# A nanobody against a Microbacterium SDR-like Ig domain

Let's begin with a tryptophan. It sits on a strand of our target, offering a broad aromatic face in a site otherwise rich in threonines and acidic side chains. The target is an SDR-like Ig domain-containing protein from an unclassified Microbacterium, and we may be looking at just one domain of it.

Here is the target: MVGVTSITGPTPGGQLTVGDVATLKGTWDATAANPQPGEAFTIGLPAQFDFPEAITFPLWGVDDNGDPISYGTCITDPATSVATCTLSDAVAGRIDISGTWEFDIEAVEATELKAVEFDLNGAKVPRCGPAPVSRSRGRRRW

And here is the starting nanobody: QVQLVESGGGLVQVGGSLRLSCVVSGSISKYYNVGWYRQAPGKRREMVADITYSGTTYYAGSVKGRFTISRDNAKKTSYLQMNNVKPEDTGVYYCRLLSTGDYWGQGTQVTVSS

Modelled complex:
């Protein structure tokens, strides 16, 4: 299971505008799965966002003592607006593993929608809140 | 071409301190994460600490409270401050950079003596 927990822009708690870079944070949870090395999950961005760059970073989780461990690697792809996280050999023989992920994303398109839709490993998940991207601060339309 | 150069390794007494540095050279995205890993003889390479481009830090349980990872983005440098060192901290310490690629330094030896 993959989830989004927050989008935080340059002004904490504030509305995003086109051109802003925000930190997208989320979770992954394989507790009900039997995760295998080489398996992957994806995070698809809605049209209002893209990745600033293609980067690689560790997929973080916790070990049996609750300490951080990398269970794999994630790669962001601006050409597809999809991040892919691939599990490493560190998951072999483990059950009940989970963790977090975070990426910078760029607001690239304004919207009047009350929610934008993330594609979390094939599940369409809306994120609600104040208009997530506008053209101008101080007016809801501009 | 991206290159990583570690420095600061050497001999240190139990309970002492040492600071490792990792300098990144070449053309690199500002979106890079730096990790420190270590390998003792006969053991697998293990994560020690990681710092993301946004400054979030992660520490292996064996070093939490004793080691501090930091970065200076203007100098493209990461530091690993090792305090209260123990014999089990002996090993080769590697800097790893994750960005548009996955890069490793050549390592620097740390030896903790009593």
């Amino acid at each position: 299971m993959v989830g989004v927990t927050s989008i935080t822009g340059p002004t904490p708690g504030g509305q995003l505008t086109v051109g802003d870079v925000a930190t997208l944070k989320g979770t992954w949870d394989a507790t009900a799965a039997n995760p295998q090395p080489g398996e992957a999950f994806t995070i698809g961005l809605p049209a209002q966002f893209d990745f600033p760059e293609a980067i690689t970073f560790p997929l973080w989780g916790v070990d049996d003592n609750g300490d951080p461990i990398s269970y794999g690697t994630c790669i962001t792809d601006p050409a597809t607006s999809v991040a892919t996280c691939t599990l490493s050999d560190a998951v072999a023989g483990r059950i009940d593993i989970s963790g977090t992920w975070e990426f910078d994303i760029e607001a690239v398109e304004a919207t009047e929608l009350k929610a934008v839709e993330f594609d979390l490993n094939g599940a369409k998940v809306p994120r609600c809140g104040p208009a997530p991207v506008s053209r101008s601060r101080g007016r809801r339309r501009w | 071409q991206v290159q990583l150069v570690e420095s600061g390794g050497g001999l240190v007494q139990v309970g002492g301190s040492l600071r490792l540095s990792c300098v990144v050279s070449g053309s690199i995205s500002k979106y890079y994460n730096v990790g420190w890993y270590r390998q003792a003889p006969g053991k697998r390479r293990e994560m020690v600490a990681d710092i993301t481009y946004s400054g979030t830090t992660y520490y292996a349980g064996s070093v939490k409270g004793r080691f501090t990872i930091s970065r200076d983005n203007a100098k493209k440098t990461s530091y690993l401050q090792m305090n209260n060192v123990k014999p089990e901290d002996t090993g080769v310490y590697y800097c790893r950079l994750l960005s548009t690629g996955d890069y490793w330094g050549q390592g620097t030896q740390v030896t903790v003596s009593s």

Every structure you meet is a computer model, and every effect on binding is calculated from those models, not measured. Numbering runs sequentially along each chain, without an antibody scheme.

Our tryptophan is the target's W60, and the binder's M47, D50 and Y58 lie against it. Each mutant is compared with the working design, the best so far, which begins as the starting nanobody.

## D50V

With D50V, predicted binding is much weaker. The binder's aspartate, in CDR2, rests against target W60. You might expect a greasy valine to suit that ring, yet the mutant has no reliable placement on the target.

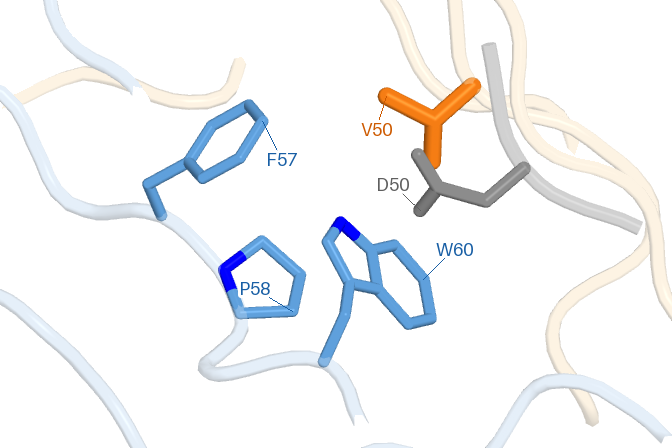
D50V beside target F57, P58 and W60, with the old side chain in gray, the new in orange and target residues in blue. Dashes in these pictures mark polar contacts in a single prediction; the discussion ignores those that don't recur across predictions.

## K30Y

K30Y, in CDR1, ranks lower. The lysine has no lasting contact with the target, and with tyrosine the binding arrangement becomes uncertain. The contacts don't tell us why.

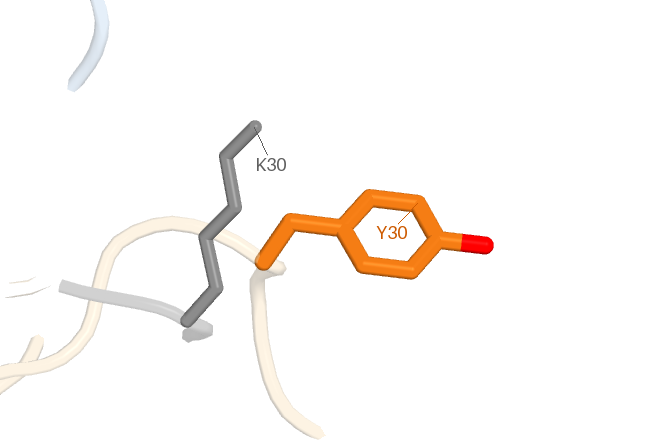
K30Y, with no target residue near enough to draw.

## S29D

S29D is predicted to be very harmful. This CDR1 serine hydrogen-bonds to E53 in a target loop. Aspartate would bring one negative charge toward another, which may be why no convincing complex emerges.

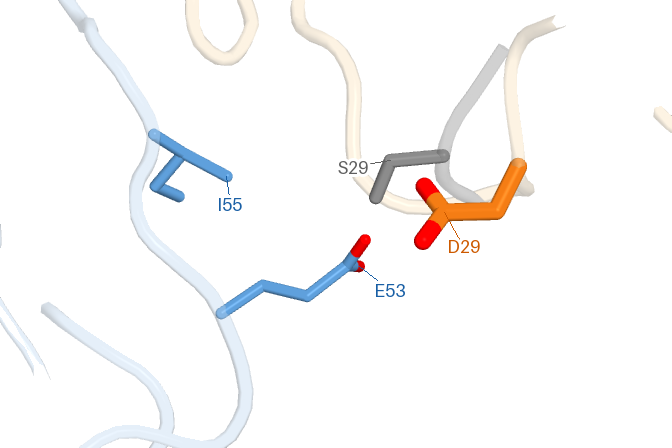
S29D laid onto the earlier design's pose, with target E53 and I55.

## Y31A

Y31A is predicted to be harmless, but no improvement, so we keep tyrosine. Its CDR1 ring covers target P52, E53, I55 and D104, while alanine holds no steady contact. New hydrogen bonds, from binder T52 to target E102 and binder T56 to target K25, may compensate.

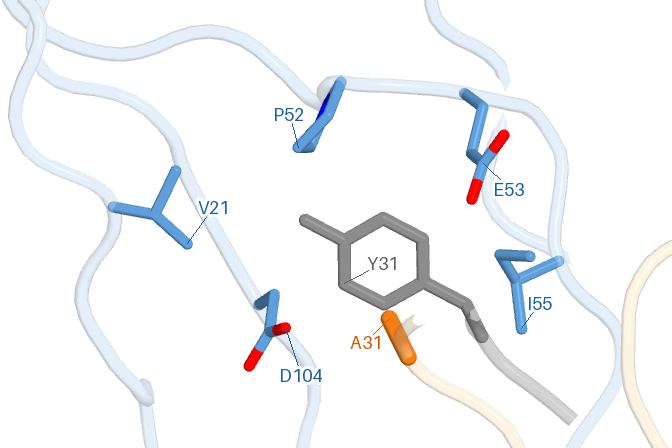
Y31A with target V21, P52, E53, I55 and D104.

## N33M

N33M ranks far lower. The CDR1 asparagine only grazes target F57 and P58, yet with methionine the model cannot settle on a placement. Perhaps this spot needs a compact, neutral, polar group.

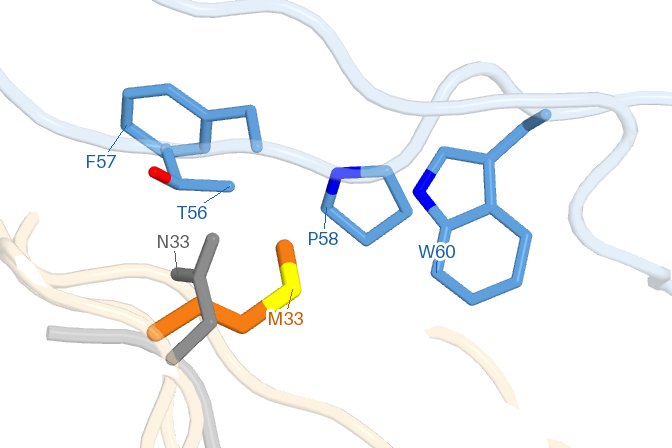
N33M with target T56, F57, P58 and W60.

## Y58R

Y58R is predicted to weaken binding greatly. The CDR2 tyrosine lies against target W60 and P68, both good partners for an aromatic ring. A flexible, charged arginine presumably cannot reproduce that fit, and the pose becomes unreliable.

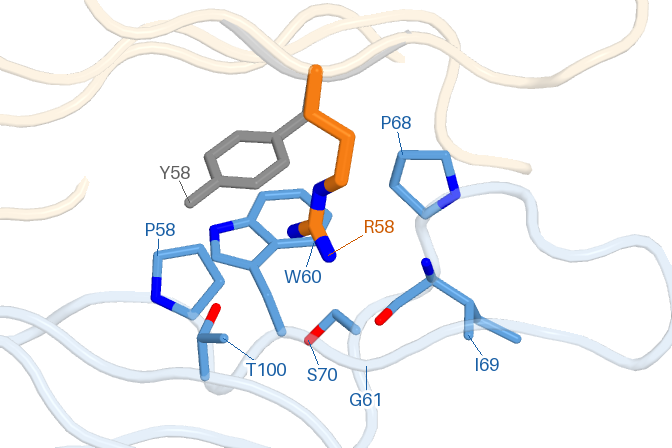
Y58R laid onto the earlier design's pose, near target P58, W60, P68 and T100.

## Y58H

For Y58H, predicted binding is weaker. Histidine keeps a ring, though a smaller, more polar one, and again no trustworthy complex appears. Together these mutants suggest that target W60 and P68 prefer a broad, uncharged aromatic surface.

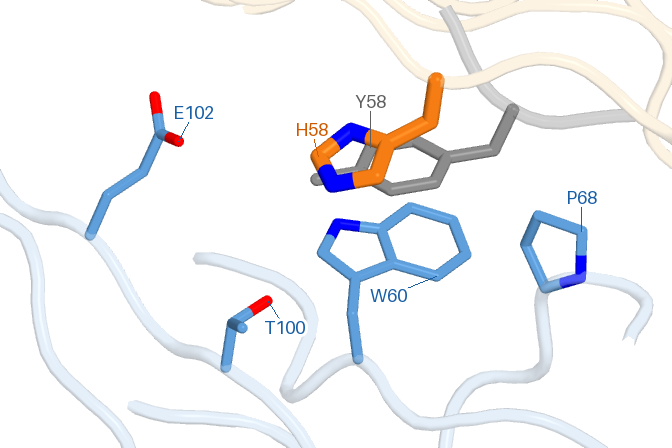
Y58H with target W60, P68, T100 and E102.

## T52S

T52S is predicted to strengthen binding greatly, and it becomes the working design. The CDR2 threonine just brushes target E102, and serine makes no steady contact. Meanwhile, target F57 trades binder L98 for binder Y53 as its packing partner. Losing a methyl group may let the loop settle, though the contacts hardly explain so large a gain.

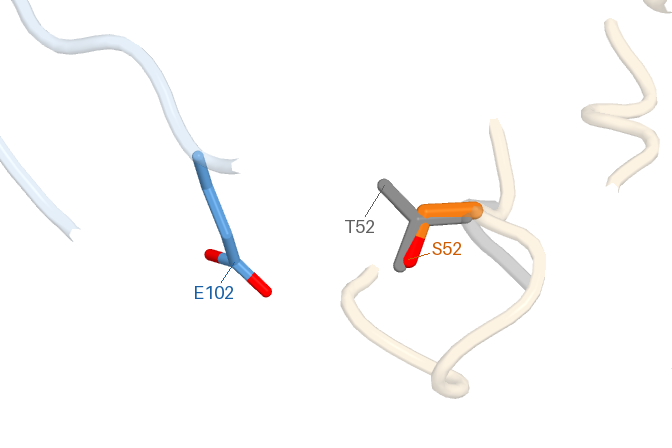
T52S beside target E102.

## S54N

S54N, made on the T52S design, ranks lower. Both side chains hydrogen-bond from CDR2 to target E102. Binder L98 even regains target F57, and binder S99 adds a backbone hydrogen bond to target T56. The contacts leave the drop unexplained.

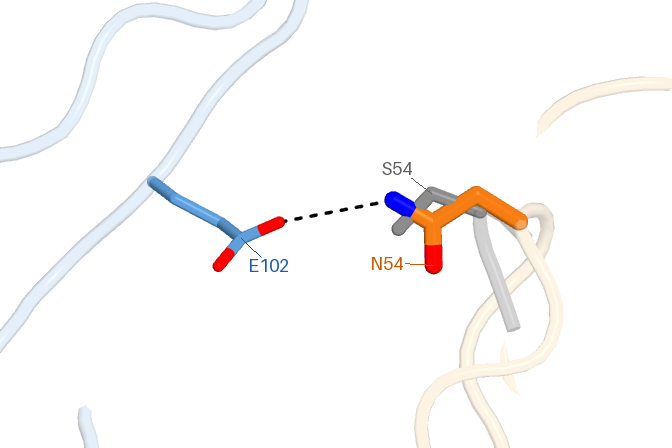
S54N beside target E102.

## S29Y

With S29Y, predicted binding is far weaker. Tyrosine exchanges the serine's hydrogen bond to target E53 for packing against target P52, E53 and I55. Its neighbour, binder Y31, loses target P52 and I55 and picks up V21. Binder Y53 leaves target F57, while binder S52 bonds to target E102. Taken with aspartate, this suggests position 29 suits a small, neutral hydrogen-bond donor.

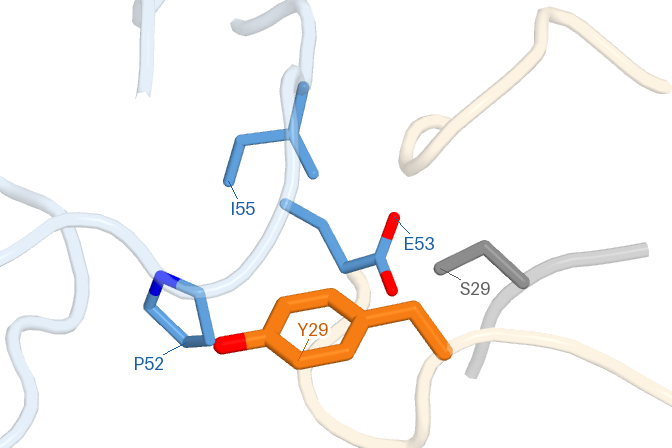
S29Y with target P52, E53 and I55.

## D50V on the T52S design

Here D50V is predicted to be very harmful, as it was before. Replacing the aspartate against target W60 again leaves no dependable pose, so serine at binder position 52 does not rescue it.

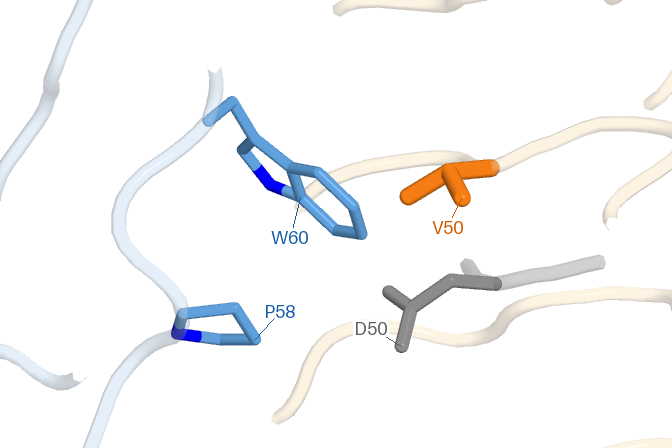
D50V with target P58 and W60.

## Y53F

Y53F is predicted to weaken binding. The CDR2 tyrosine packs against target F57 and D104 and hydrogen-bonds to D104, including its backbone. Phenylalanine, lacking the hydroxyl, keeps only the D104 packing, although binder S52 and T56 gain hydrogen bonds to target E102. A purely nonpolar ring may be a poor neighbour for that aspartate.

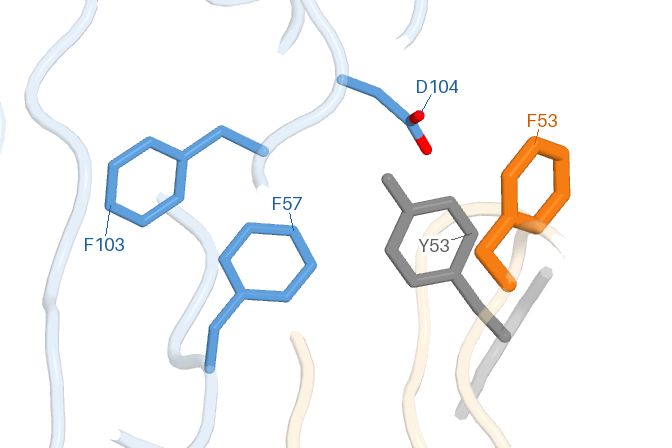
Y53F with target F57, F103 and D104.

## Y59H

Y59H ranks about the same, so the working design stands. Either ring in this CDR2 position only skims target P68, which probably explains the tolerance. Target F57 switches from binder Y53 back to binder L98 with little net effect.

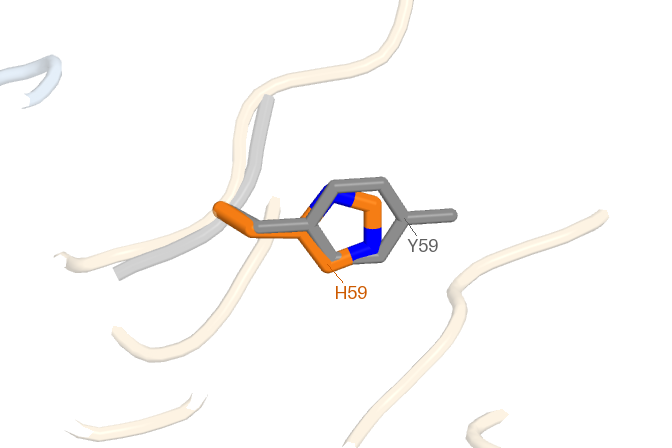
Y59H, with no target residue within drawing range.

## Y53D

Y53D is predicted to be helpful, and the working design is now T52S/Y53D. The tyrosine's packing and hydrogen bonds disappear, and aspartate sits near the like charge of target D104, normally a liability. Elsewhere, binder M47 reaches target P68, and binder S52 and T56 hydrogen-bond to target E102. But those E102 bonds also appear with phenylalanine, so they cannot be the whole story. Perhaps a smaller side chain lets the nanobody seat better.

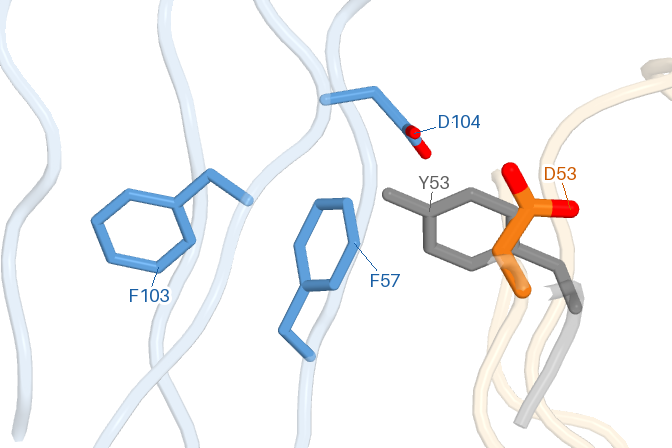
Y53D with target F57, F103 and D104.

## S99T

S99T ranks far below T52S/Y53D. This CDR3 residue makes a backbone-to-backbone hydrogen bond with target T56, and threonine preserves it. The contacts show no cause, though the extra methyl group may crowd a close approach.

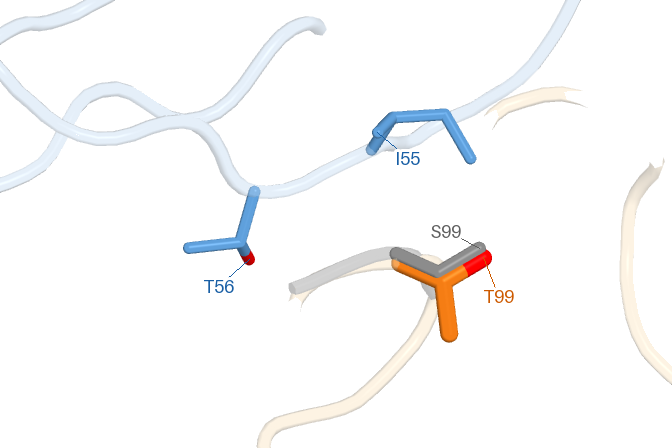
S99T with target I55 and T56.

## D50G

For D50G, predicted binding is much weaker. Glycine removes the side chain resting on target W60, and the placement becomes doubtful. Since valine also fares badly, aspartate's particular shape or polarity seems to matter, either for the contact or for supporting the binder itself.

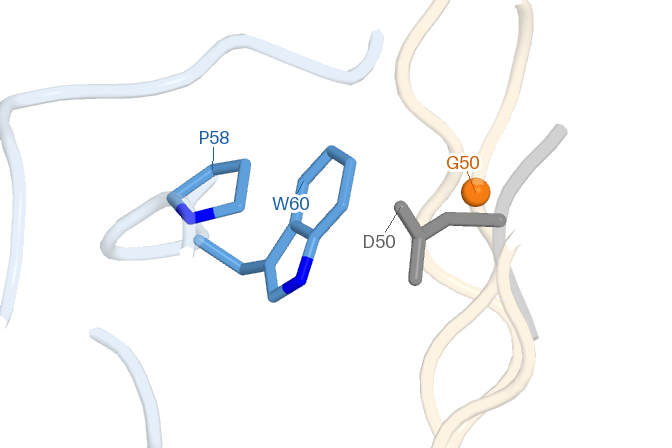
D50G with target P58 and W60.

## N33D

N33D is predicted to weaken binding sharply. In the working design, the asparagine packs against target P58. Aspartate is nearly the same shape but charged, and gives no credible complex. With methionine also disfavored, the neutral amide looks important.

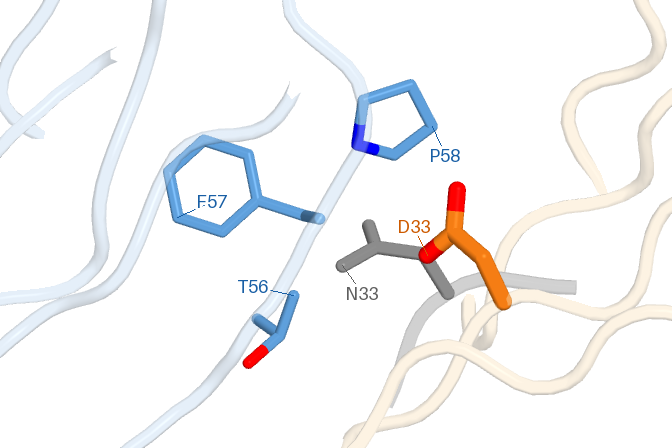
N33D with target T56, F57 and P58.

## S99M

S99M is predicted to be very harmful. Where serine pairs its backbone with target T56, methionine leaves us without a reliable pose. Both replacements here are bigger than serine, so space is plausibly tight.

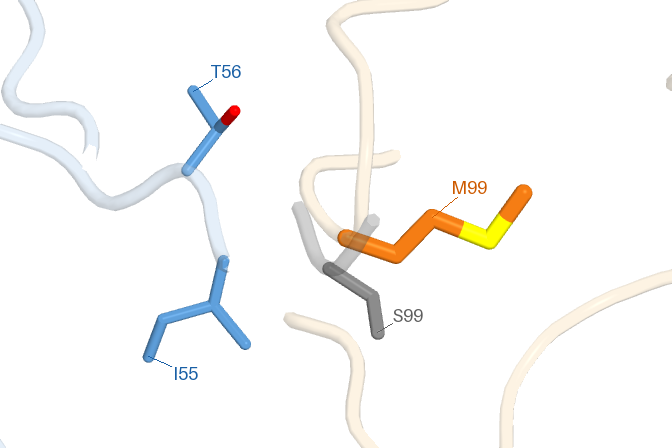
S99M with target I55 and T56.

## What this target wants

The best design is T52S/Y53D, which ranks far above the start and has a confidently predicted interface.

Its sequence is: QVQLVESGGGLVQVGGSLRLSCVVSGSISKYYNVGWYRQAPGKRREMVADISDSGTTYYAGSVKGRFTISRDNAKKTSYLQMNNVKPEDTGVYYCRLLSTGDYWGQGTQVTVSS

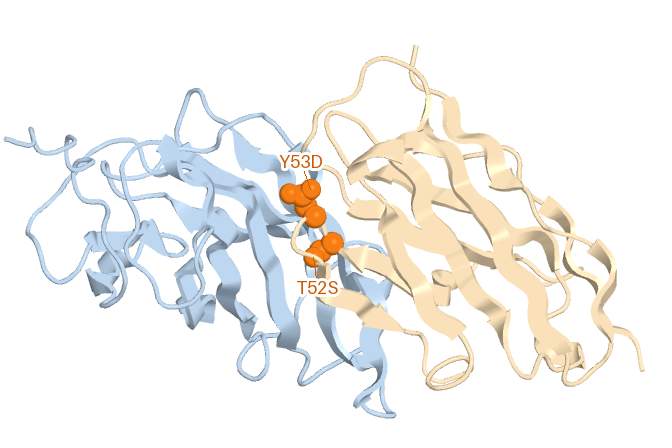
The whole final complex, with the target in pale blue, the binder in pale orange and the side chains changed from the start as orange spheres.

So what do the predictions favor? Around target W60, they favor the binder's aspartate at 50 and tyrosine at 58, with a neutral asparagine at 33 against target P58. They favor small serines at binder positions 29, facing target E53, and 99, pairing backbones with target T56. Framework M47 against target W60 and P68, framework K64 in a salt bridge with target D67, and CDR3's L98 against target T56 and P58 also contribute contacts, though no substitution tests them.

Facing target E102, the predictions favor compact hydroxyl side chains: binder S52, S54 and T56 all hydrogen-bond to it, and the last also reaches target K25. At binder position 53, aspartate is preferred to either aromatic ring, despite the nearby charge. Binder positions 31 and 59 tolerate the substitutions tried.

The predictions argue against extra bulk at binder positions 29, 54 and 99, negative charge at 29 and 33, methionine at 33, tyrosine at 30, and valine or glycine at 50. At 58, they argue against giving up tyrosine for arginine or histidine beside the tryptophan we began with.